The binder covers a largely helical surface of a RiboL-PSP-HEPN domain-containing protein from Gammaproteobacteria, where a strip of hydrophobic side chains runs between charged patches and loops. It is a 75-residue minibinder that meets this surface with its first and third helices. Every structure and binding effect here is a computed estimate, and none has been measured.

Target sequence: MPLSRVKRSKIHRLKPVSTNFLHISQGVVTEDINKIQRGLYYVHLYSALEKTTNEIIERVLLIISSFKVKYEHYIAEFNTISLSAQMMSYKAAAKDKAWLKSHDLFTTMCSSEEAKINETFFAASLQNVWFDTIQNLLKCFGVPTFEDTDGSLKTALNEVVDNRNAVAHGRISAEVIGERHRFDVLRARTESVNDILDTLITKYEKYIMDLEFIKPQYRPLYASHLDKFTTPAQ

Starting binder: DDDDDDELTNILKKLISQLIKLGKKAGLSDEELKEFRDALYAILYDFSENDRDDDDFFYVTNELFELFKSYLKKR

Structure prediction before any mutation:
């Protein structure tokens, strides 16, 4: 599967909760240390979220780039990514040149030229990963967003981000957060992050394997690129 | 310089400050606290100079906690 390395990296990053990392013998300051460890765990958990999300997107864009898809063959939603260089040229243009750059942008969109994909296109946006960051990312790709009708996924993920930010910026000490958040809470937060990342991996694996970034009529032209993800029959 | 102490390095500095306070509370002598502080900052300087990734952060925090536990055993 195309994201199997990223899935393994995610498992390793989330491993600490699956091992009793908070097992500490009793002592005069043992509870204070446990509180600090619990609060600092949010920094690790957010780092796992951010790094894994970035790895997914960079790997996905690298794979798509390797298919050398023509501009006109991409689905309309993907144009934000495929035309990023032309959009940057338009944004940088002097006012008296903007019409020409805009014309070049739309002409390129409909051309038979190979699109050059910037694998780090989302890097700046993925320095601060909130739930809505992920939903907007999916929209830009044309991937179905998360079904979050009761808002529980958003609440769970954004609580991780909020607690990490509180620790990182010194608004609330790690000890105070750890006093409020016992191991069972940390396990639940870890499971929420794990579930969101697993679903994200599944969505993008389907996106690649079904060539969902390509207009249906042109998918047969690129299907052979998927052979490298197929395990040989035994 | 935009790369003065990064966010993770700043978190580790705060952790070290807390561990020194807890060492004092636990009854470490002034000599033990000086030795402890120097050892904690040696670990911090190694982390800050090597452009470590996020996995290294969790490992480094555990290293700081294990060092603290070793000084508690000396009591």
């Amino acid at each position: 599967m195309p994201l199997s390395r990223v899935k393994r990296s995610k498992i390793h990053r989330l491993k600490p909760v699956s091992t009793n990392f908070l097992h500490i013998s009793q002592g005069v300051v043992t509870e204070d240390i446990n509180k600090i460890q619990r609060g600092l765990y949010y920094v690790h958990l957010y780092s796992a979220l951010e790094k894994t999300t970035n790895e997914i997107i960079e790997r996905v864009l690298l794979i798509i780039s390797s298919f050398k898809v023509k501009y006109e063959h991409y689905i309309a939603e993907f144009n934000t990514i495929s035309l990023s260089a032309q959009m940057m040229s338009y944004k940088a243009a002097a006012k008296d040149k903007a019409w020409l750059k805009s014309h070049d942008l739309f002409t390129t969109m409909c051309s038979s030229e190979e699109a050059k994909i910037n694998e780090t296109f989302f890097a700046a946006s993925l320095q601060n990963v909130w739930f809505d960051t992920i939903q907007n990312l999916l929209k830009c790709f044309g991937v179905p967003t998360f079904e979050d009708t009761d808002g529980s996924l958003k609440t769970a993920l954004n609580e991780v981000v909020d607690n990490r930010n509180a620790v990182a910026h010194g608004r609330i000490s790690a000890e105070v957060i750890g006093e409020r958040h016992r191991f069972d809470v940390l396990r639940a937060r870890t499971e929420s992050v794990n579930d969101i990342l697993d679903t994200l991996i599944t969505k993008y694996e389907k996106y690649i394997m079904d060539l969902e970034f390509i207009k249906p009529q042109y998918r047969p032209l690129y299907a052979s690129h998927l052979d490298k993800f197929t395990t040989p029959a035994q | 310089d935009d790369d003065d102490d990064d966010e993770l390095t700043n978190i580790l500095k705060k952790l070290i400050s807390q561990l020194i306070k807890l060492g004092k509370k636990a009854g470490l002598s002034d000599e033990e606290l000086k030795e402890f502080r120097d050892a904690l900052y040696a670990i911090l300087y190694d982390f800050s100079e090597n452009d470590r990734d996020d996995d290294d952060f969790f490992y480094v925090t555990n290293e700081l906690f294990e060092l603290f536990k070793s000084y508690l055993k000396k009591r």

Each round makes its swaps on the running best, initially the starting binder, and is compared with it. Swapped residues always belong to the binder, and the partners they touch belong to the target.

Round 1 pairs p.Phe68Met with p.Lys73Glu in helix 3. Phe68 rests on target Val29 and Ile33, while Lys73 has no lasting partner. Predicted affinity increases, and both swaps enter the running best. Met68 keeps Ile33, Glu73 grazes Ser25, and binder Lys25 and Ala26 now reach Val29. Flexible methionine may let helix 1 settle closer, though neither swap is tested alone.

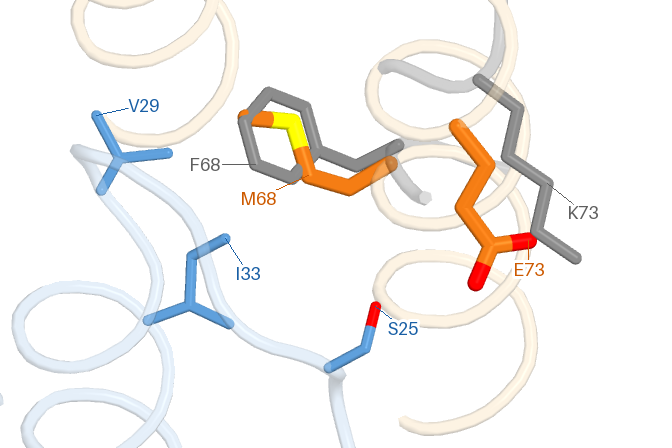
p.Phe68Met and p.Lys73Glu near target Ser25, Val29 and Ile33, with old side chains gray, new ones orange and target residues blue. Throughout, dashed lines are the polar contacts of just the one model drawn; the description keeps to bonds found in a majority of the models.

Round 2 makes p.Glu7Gln and p.Lys25Trp in helix 1. Glu7 forms a salt bridge with target Arg164 and touches Ala168; Lys25 bridges to Asp32 and touches Val29. Predicted affinity decreases sharply, and the pair is discarded. Gln7 still hydrogen-bonds to Arg164 and Trp25 stays on Val29, but neutral side chains cannot replace the salt bridges, which probably anchor the helix at either end.

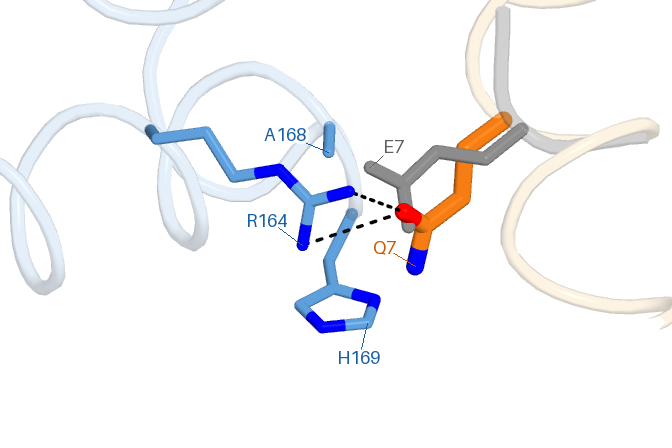
p.Glu7Gln beside target Arg164, Ala168 and His169.

Round 3 tries p.Asp55Thr and p.Phe58Tyr early in helix 3. Asp55 pairs with the charges of target Arg13 and Lys51, and Phe58 lies against Asn20 and His44. Predicted affinity is essentially unchanged, so the running best stands. Thr55 only brushes Arg13, while Tyr58 sits on Pro16 and His44. These salt bridges may be worth little, or the tyrosine may offset their loss.

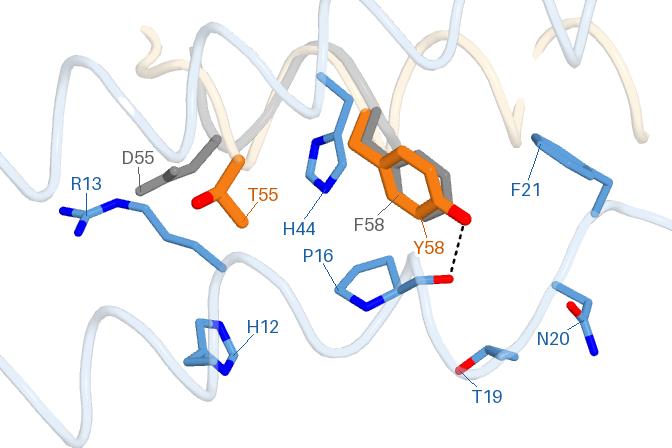
p.Phe58Tyr and p.Asp55Thr among target His12, Arg13, Pro16, Asn20 and His44.

Round 4 combines p.Ala26Val, in helix 1, with p.Glu66Asp, in helix 3. Ala26 touches target Val29, and Glu66 touches target Leu22. A large decrease in predicted affinity rules the pair out. Neither new residue holds a contact, and binder Leu22 and Lys25 also leave Val29. Branched valine may crowd a close fit, and aspartate may be too short to reach its loop.

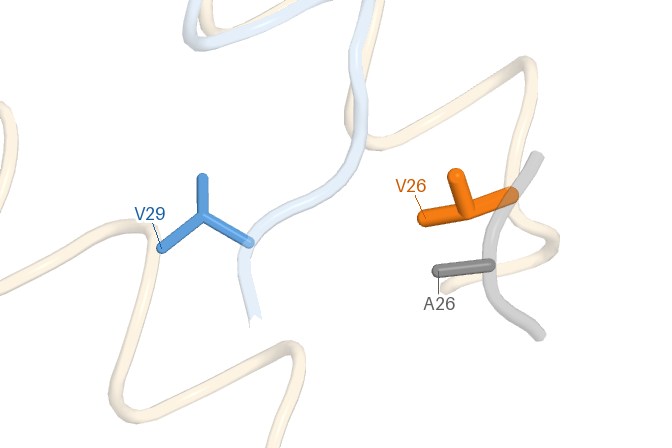
p.Ala26Val next to target Val29.

Round 5 brings p.Leu15Val, p.Gln18Trp and p.Phe65Ala. Leu15 meets target Leu40, Gln18 meets Ile36, and Phe65 spans Leu22, Ile33, Ile36, Gln37 and Leu40. Predicted affinity decreases steeply, and none is kept. The binder shifts position, with Val15 still on Leu40, Trp18 over at Ser173 and Ala65 touching only Gln37. Removing so much hydrophobic bulk from the center plausibly unseats it.

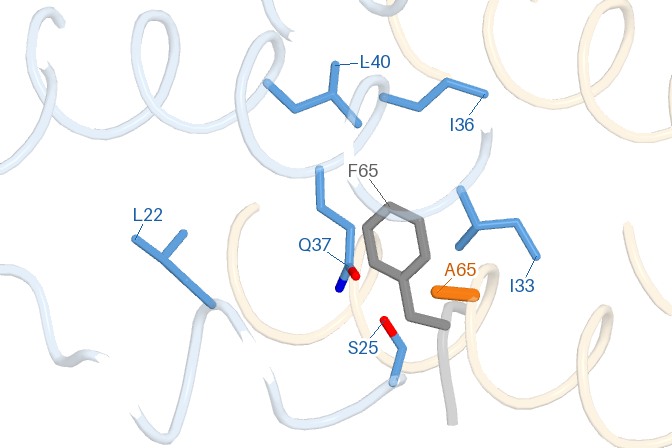
p.Phe65Ala facing target Leu22, Ile33, Ile36, Gln37 and Leu40.

Round 6 tests p.Leu15Ala and p.Glu73Met. Leu15 sits on target Leu40, whereas Glu73 just skims Ser25. The predicted affinity decreases, leaving the running best as it is. Ala15 still reaches Leu40, Met73 finds no partner, and binder Leu22 and Lys25 slip off Val29. Alanine probably underfills the space beside Leu40.

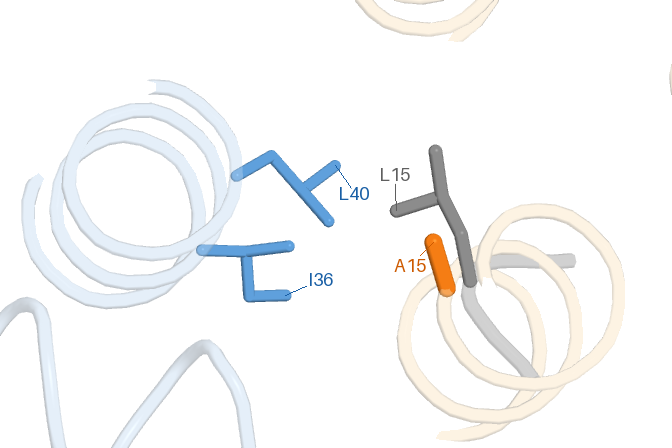
p.Leu15Ala opposite target Ile36 and Leu40.

Round 7 introduces p.Lys14Arg in helix 1 and p.Phe58Trp in helix 3. Lys14 lightly touches target Val167 and Gly170, and Phe58 contacts Asn20 and His44. Here predicted affinity increases, and both swaps are carried forward. Arg14 hydrogen-bonds to the backbone of Val167 and Ala168. Trp58 bonds to the Asn20 backbone and spreads across Gln37, Leu40, Tyr41 and His44. Guanidinium can serve neighboring carbonyls at once, and indole adds a donor to a broader ring, so either could account for the gain.

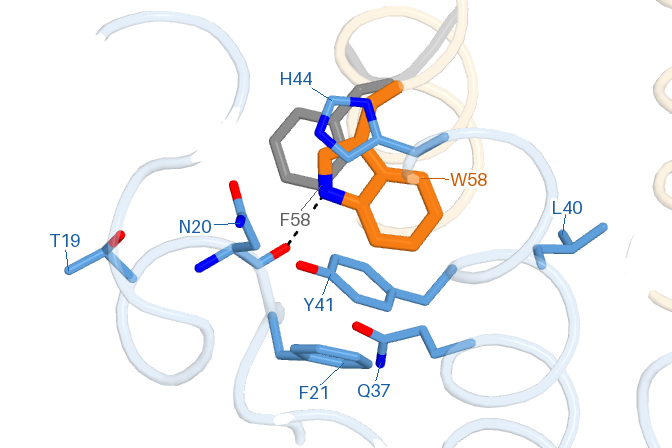
p.Phe58Trp amid target Asn20, Gln37, Leu40, Tyr41 and His44.

Round 8 applies p.Leu22Trp and p.Tyr59Thr. Binder Leu22, in helix 1, lies on target Val29 and Asp32, while Tyr59, in helix 3, grazes His12. Predicted affinity decreases greatly, and both are dropped. Trp22 moves to Ile33, Thr59 has no steady contact, and binder Lys25 and Ala26 lose Val29. The large ring seems to wedge this end of the helix away.

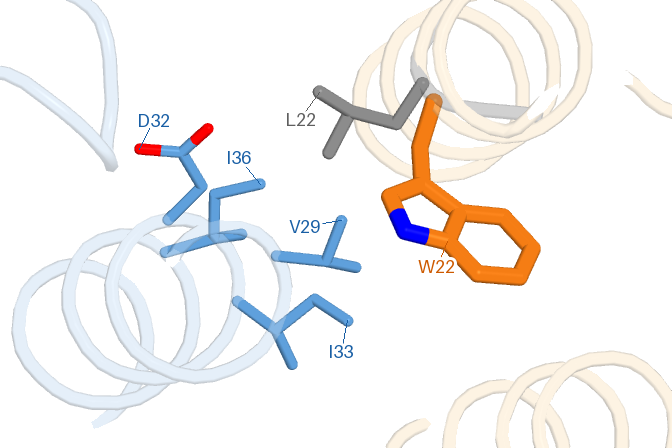
p.Leu22Trp near target Val29, Asp32, Ile33 and Ile36.

Round 9 groups p.Asp4Arg, p.Tyr59Asp and p.Phe65Ile. Asp4, early in helix 1, has no stable partner; Tyr59 brushes target His12; and Phe65 covers Ile33, Ile36, Gln37 and Leu40. An increase in predicted affinity brings all three into the running best. Arg4 forms a salt bridge with Glu50 and bonds to the Gln127 backbone, despite the like charge of nearby Arg164. Asp59 makes no contact, Ile65 fits against target Leu22 and Gln37, and binder Thr61 reaches Leu40. The new charge pair may help, as may the repacking around isoleucine.

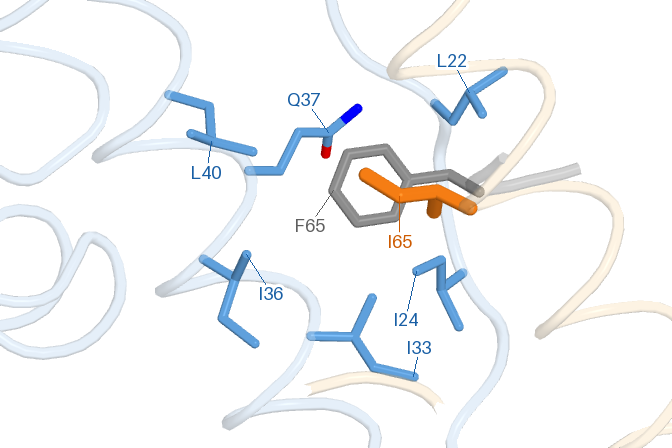
p.Phe65Ile with target Leu22, Ile33, Ile36, Gln37 and Leu40.

Round 10 consists of p.Leu15Phe, p.Ala42Pro and p.Lys69Ile. Leu15 contacts target Leu40, Ala42 in helix 2 is off the interface, and Lys69 in helix 3 bonds to the His23 backbone while resting on Ile24. Predicted affinity decreases, so the set is rejected. Phe15 adds Ile36, Pro42 touches no target residue, and Ile69 merely skims Ile24 and Ile33. The lost hydrogen bond could be responsible, as could proline disrupting helix 2.

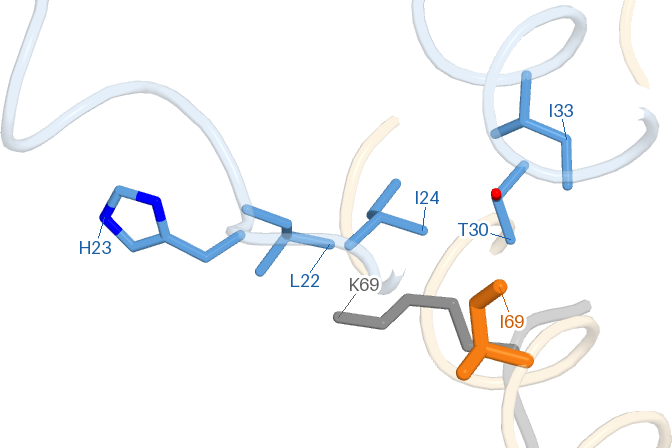
p.Lys69Ile beside target Leu22, His23, Ile24, Thr30 and Ile33.

Round 11 couples p.Gln18Tyr with p.Leu72Met. Gln18 lies against target Ile36, and Leu72, late in helix 3, against Val29. The result is a decrease in predicted affinity, and neither stays. Tyr18 retains Ile36, Met72 moves to Val28, and binder Lys69 loses its bond to His23. The end of helix 3 may be less well seated.

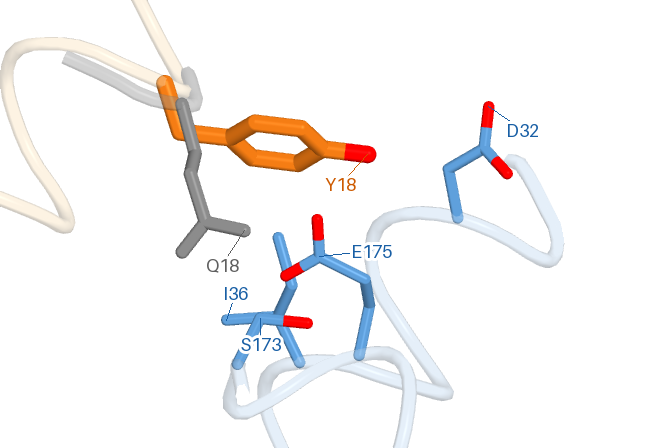
p.Gln18Tyr near target Asp32, Ile36, Ser173 and Glu175.

Round 12 makes p.Leu15Ile, p.Phe57Met and p.Leu72Lys, at residues that cover target Leu40, Val43 and Val29 respectively. Predicted affinity decreases by a wide margin, and the running best holds. Ile15 and Met57 keep their partners, but Lys72 leaves Val29 to hydrogen-bond with Thr30. Binder Leu22 and Ala26 lose Val29 too, and Trp58 loses its backbone bond. A new polar contact is probably poor payment for uncovering the valine.

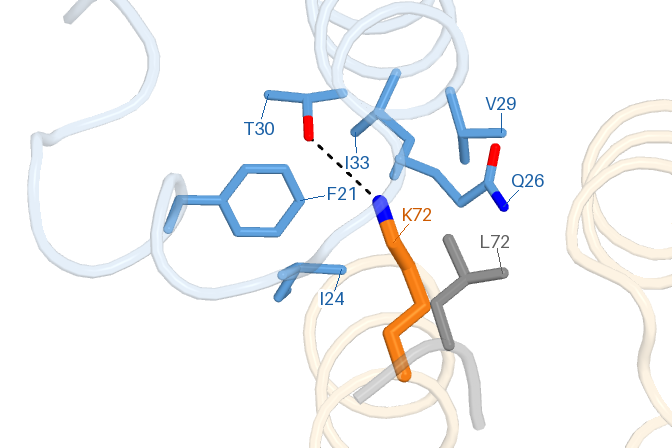
p.Leu72Lys among target Ile24, Gln26, Val29, Thr30 and Ile33.

Round 13 joins p.Leu15Phe to p.Ser48Glu. Leu15 rests on target Leu40, and Ser48, in helix 2, has no target partner. Predicted affinity holds about level, and the swaps are not adopted. Glu48 remains clear of the target. Phe15 again adds Ile36, but binder Trp58 lets go of Asn20, perhaps canceling the benefit. The ring appears tolerable, which points to the other swaps as the trouble in round 10.

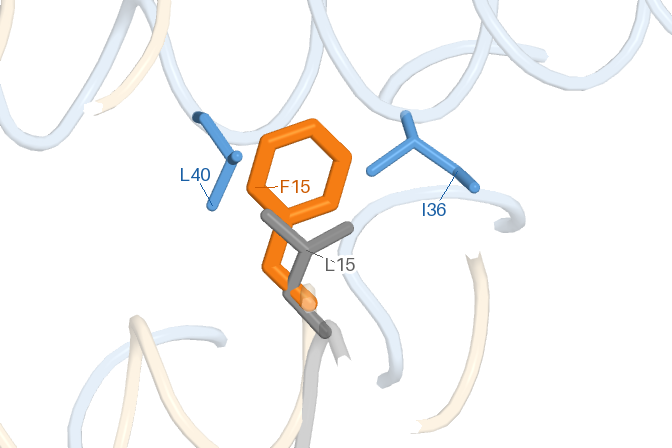
p.Leu15Phe facing target Ile36 and Leu40.

Round 14 tries p.Arg4Gln, p.Leu22Phe and p.Phe57Met. Arg4 engages target Glu50 and Gln127, binder Leu22 touches Val29 and Asp32, and Phe57 covers Val43. Predicted affinity decreases heavily, and all are set aside. The binder sits differently: Gln4 turns to Arg164 and Ala168, Phe22 meets Val29, Thr30 and Ile33, and Met57 adds Leu40. Binder Glu7 loses its salt bridge, and Ile11 leaves Val43 and Ala168. Losing a charged anchor while adding bulk at the far end may displace helix 1.

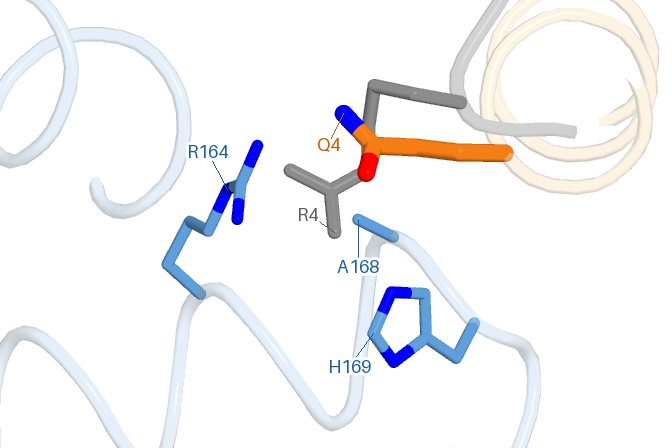
p.Arg4Gln near target Arg164, Ala168 and His169, with the old binder overlaid on the new pose.

Round 15 tests p.Asp1Gln and p.Phe57Lys. Asp1, at the binder's tip, hydrogen-bonds to target Gln127, and Phe57 lies on Val43. With these, predicted affinity decreases, and neither is retained. Both new residues lack steady contacts, and binder Asp54 loses Ser47. A charged lysine is likely a poor cover for hydrophobic Val43.

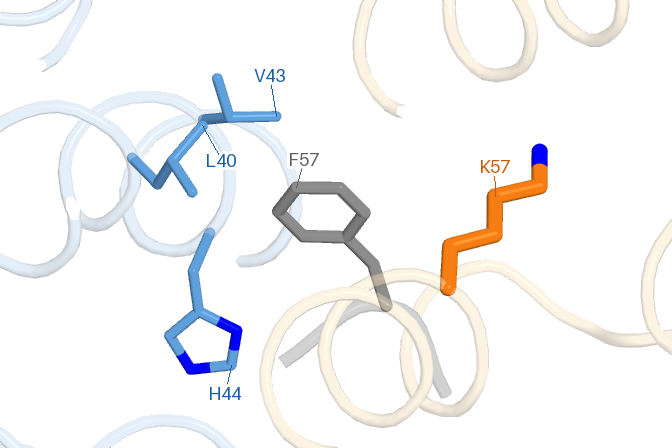
p.Phe57Lys opposite target Leu40, Val43 and His44.

Round 16 pairs p.Ser48Glu with p.Thr61Val. Ser48 is away from the interface, while Thr61, in helix 3, touches target Leu40. There is no appreciable change in predicted affinity, so the running best remains. Glu48 again has no partner and Val61 keeps Leu40, suggesting that shape matters more here than the hydroxyl.

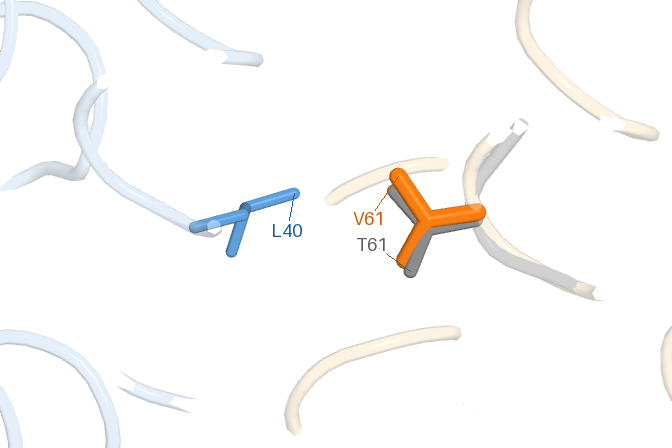
p.Thr61Val beside target Leu40.

The best design overall comes from round 9 and carries p.Asp4Arg, p.Lys14Arg, p.Phe58Trp, p.Tyr59Asp, p.Phe65Ile, p.Phe68Met and p.Lys73Glu. Its predicted affinity is far above that of the start, and its interface is modelled with confidence.

Final binder: DDDRDDELTNILKRLISQLIKLGKKAGLSDEELKEFRDALYAILYDFSENDRDDDDFWDVTNELIELMKSYLEKR

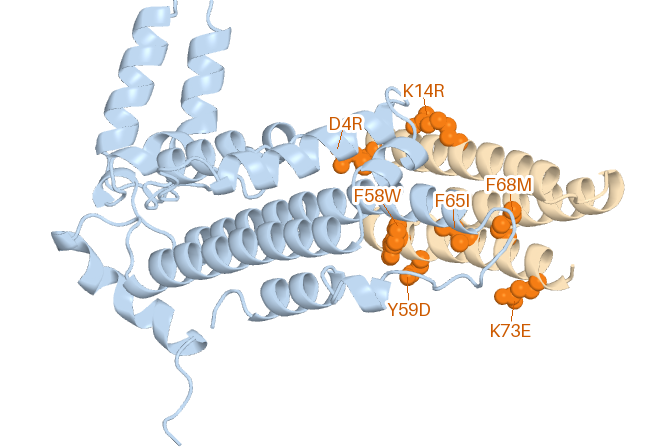
The whole final complex, with the target pale blue, the binder pale orange and side chains that differ from the start as orange spheres.

The predictions favor snug hydrophobic cover along the target's strip: binder Ile11 and Phe57 on Val43, Leu15 on Leu40, Met68 on Ile33, and Leu22, Ala26 and Leu72 on Val29. Position 65 suits a substantial nonpolar residue such as isoleucine, and position 61 accepts threonine or valine. They also favor charge pairs along helix 1, with binder Arg4, Glu7 and Lys25 facing target Glu50, Arg164 and Asp32, and donors for the target's exposed backbone, supplied by binder Arg14, Trp58 and Lys69.

Since swaps come in groups, the cautions are inferences. The predictions disfavor neutralizing those helix 1 charges, adding bulk at binder positions 18, 22 or 26, shrinking 15 or 65 to alanine, and placing lysine at 57 or 72. Above all, they favor keeping target Val29 covered, since many of the designs predicted to bind more weakly lose contact there.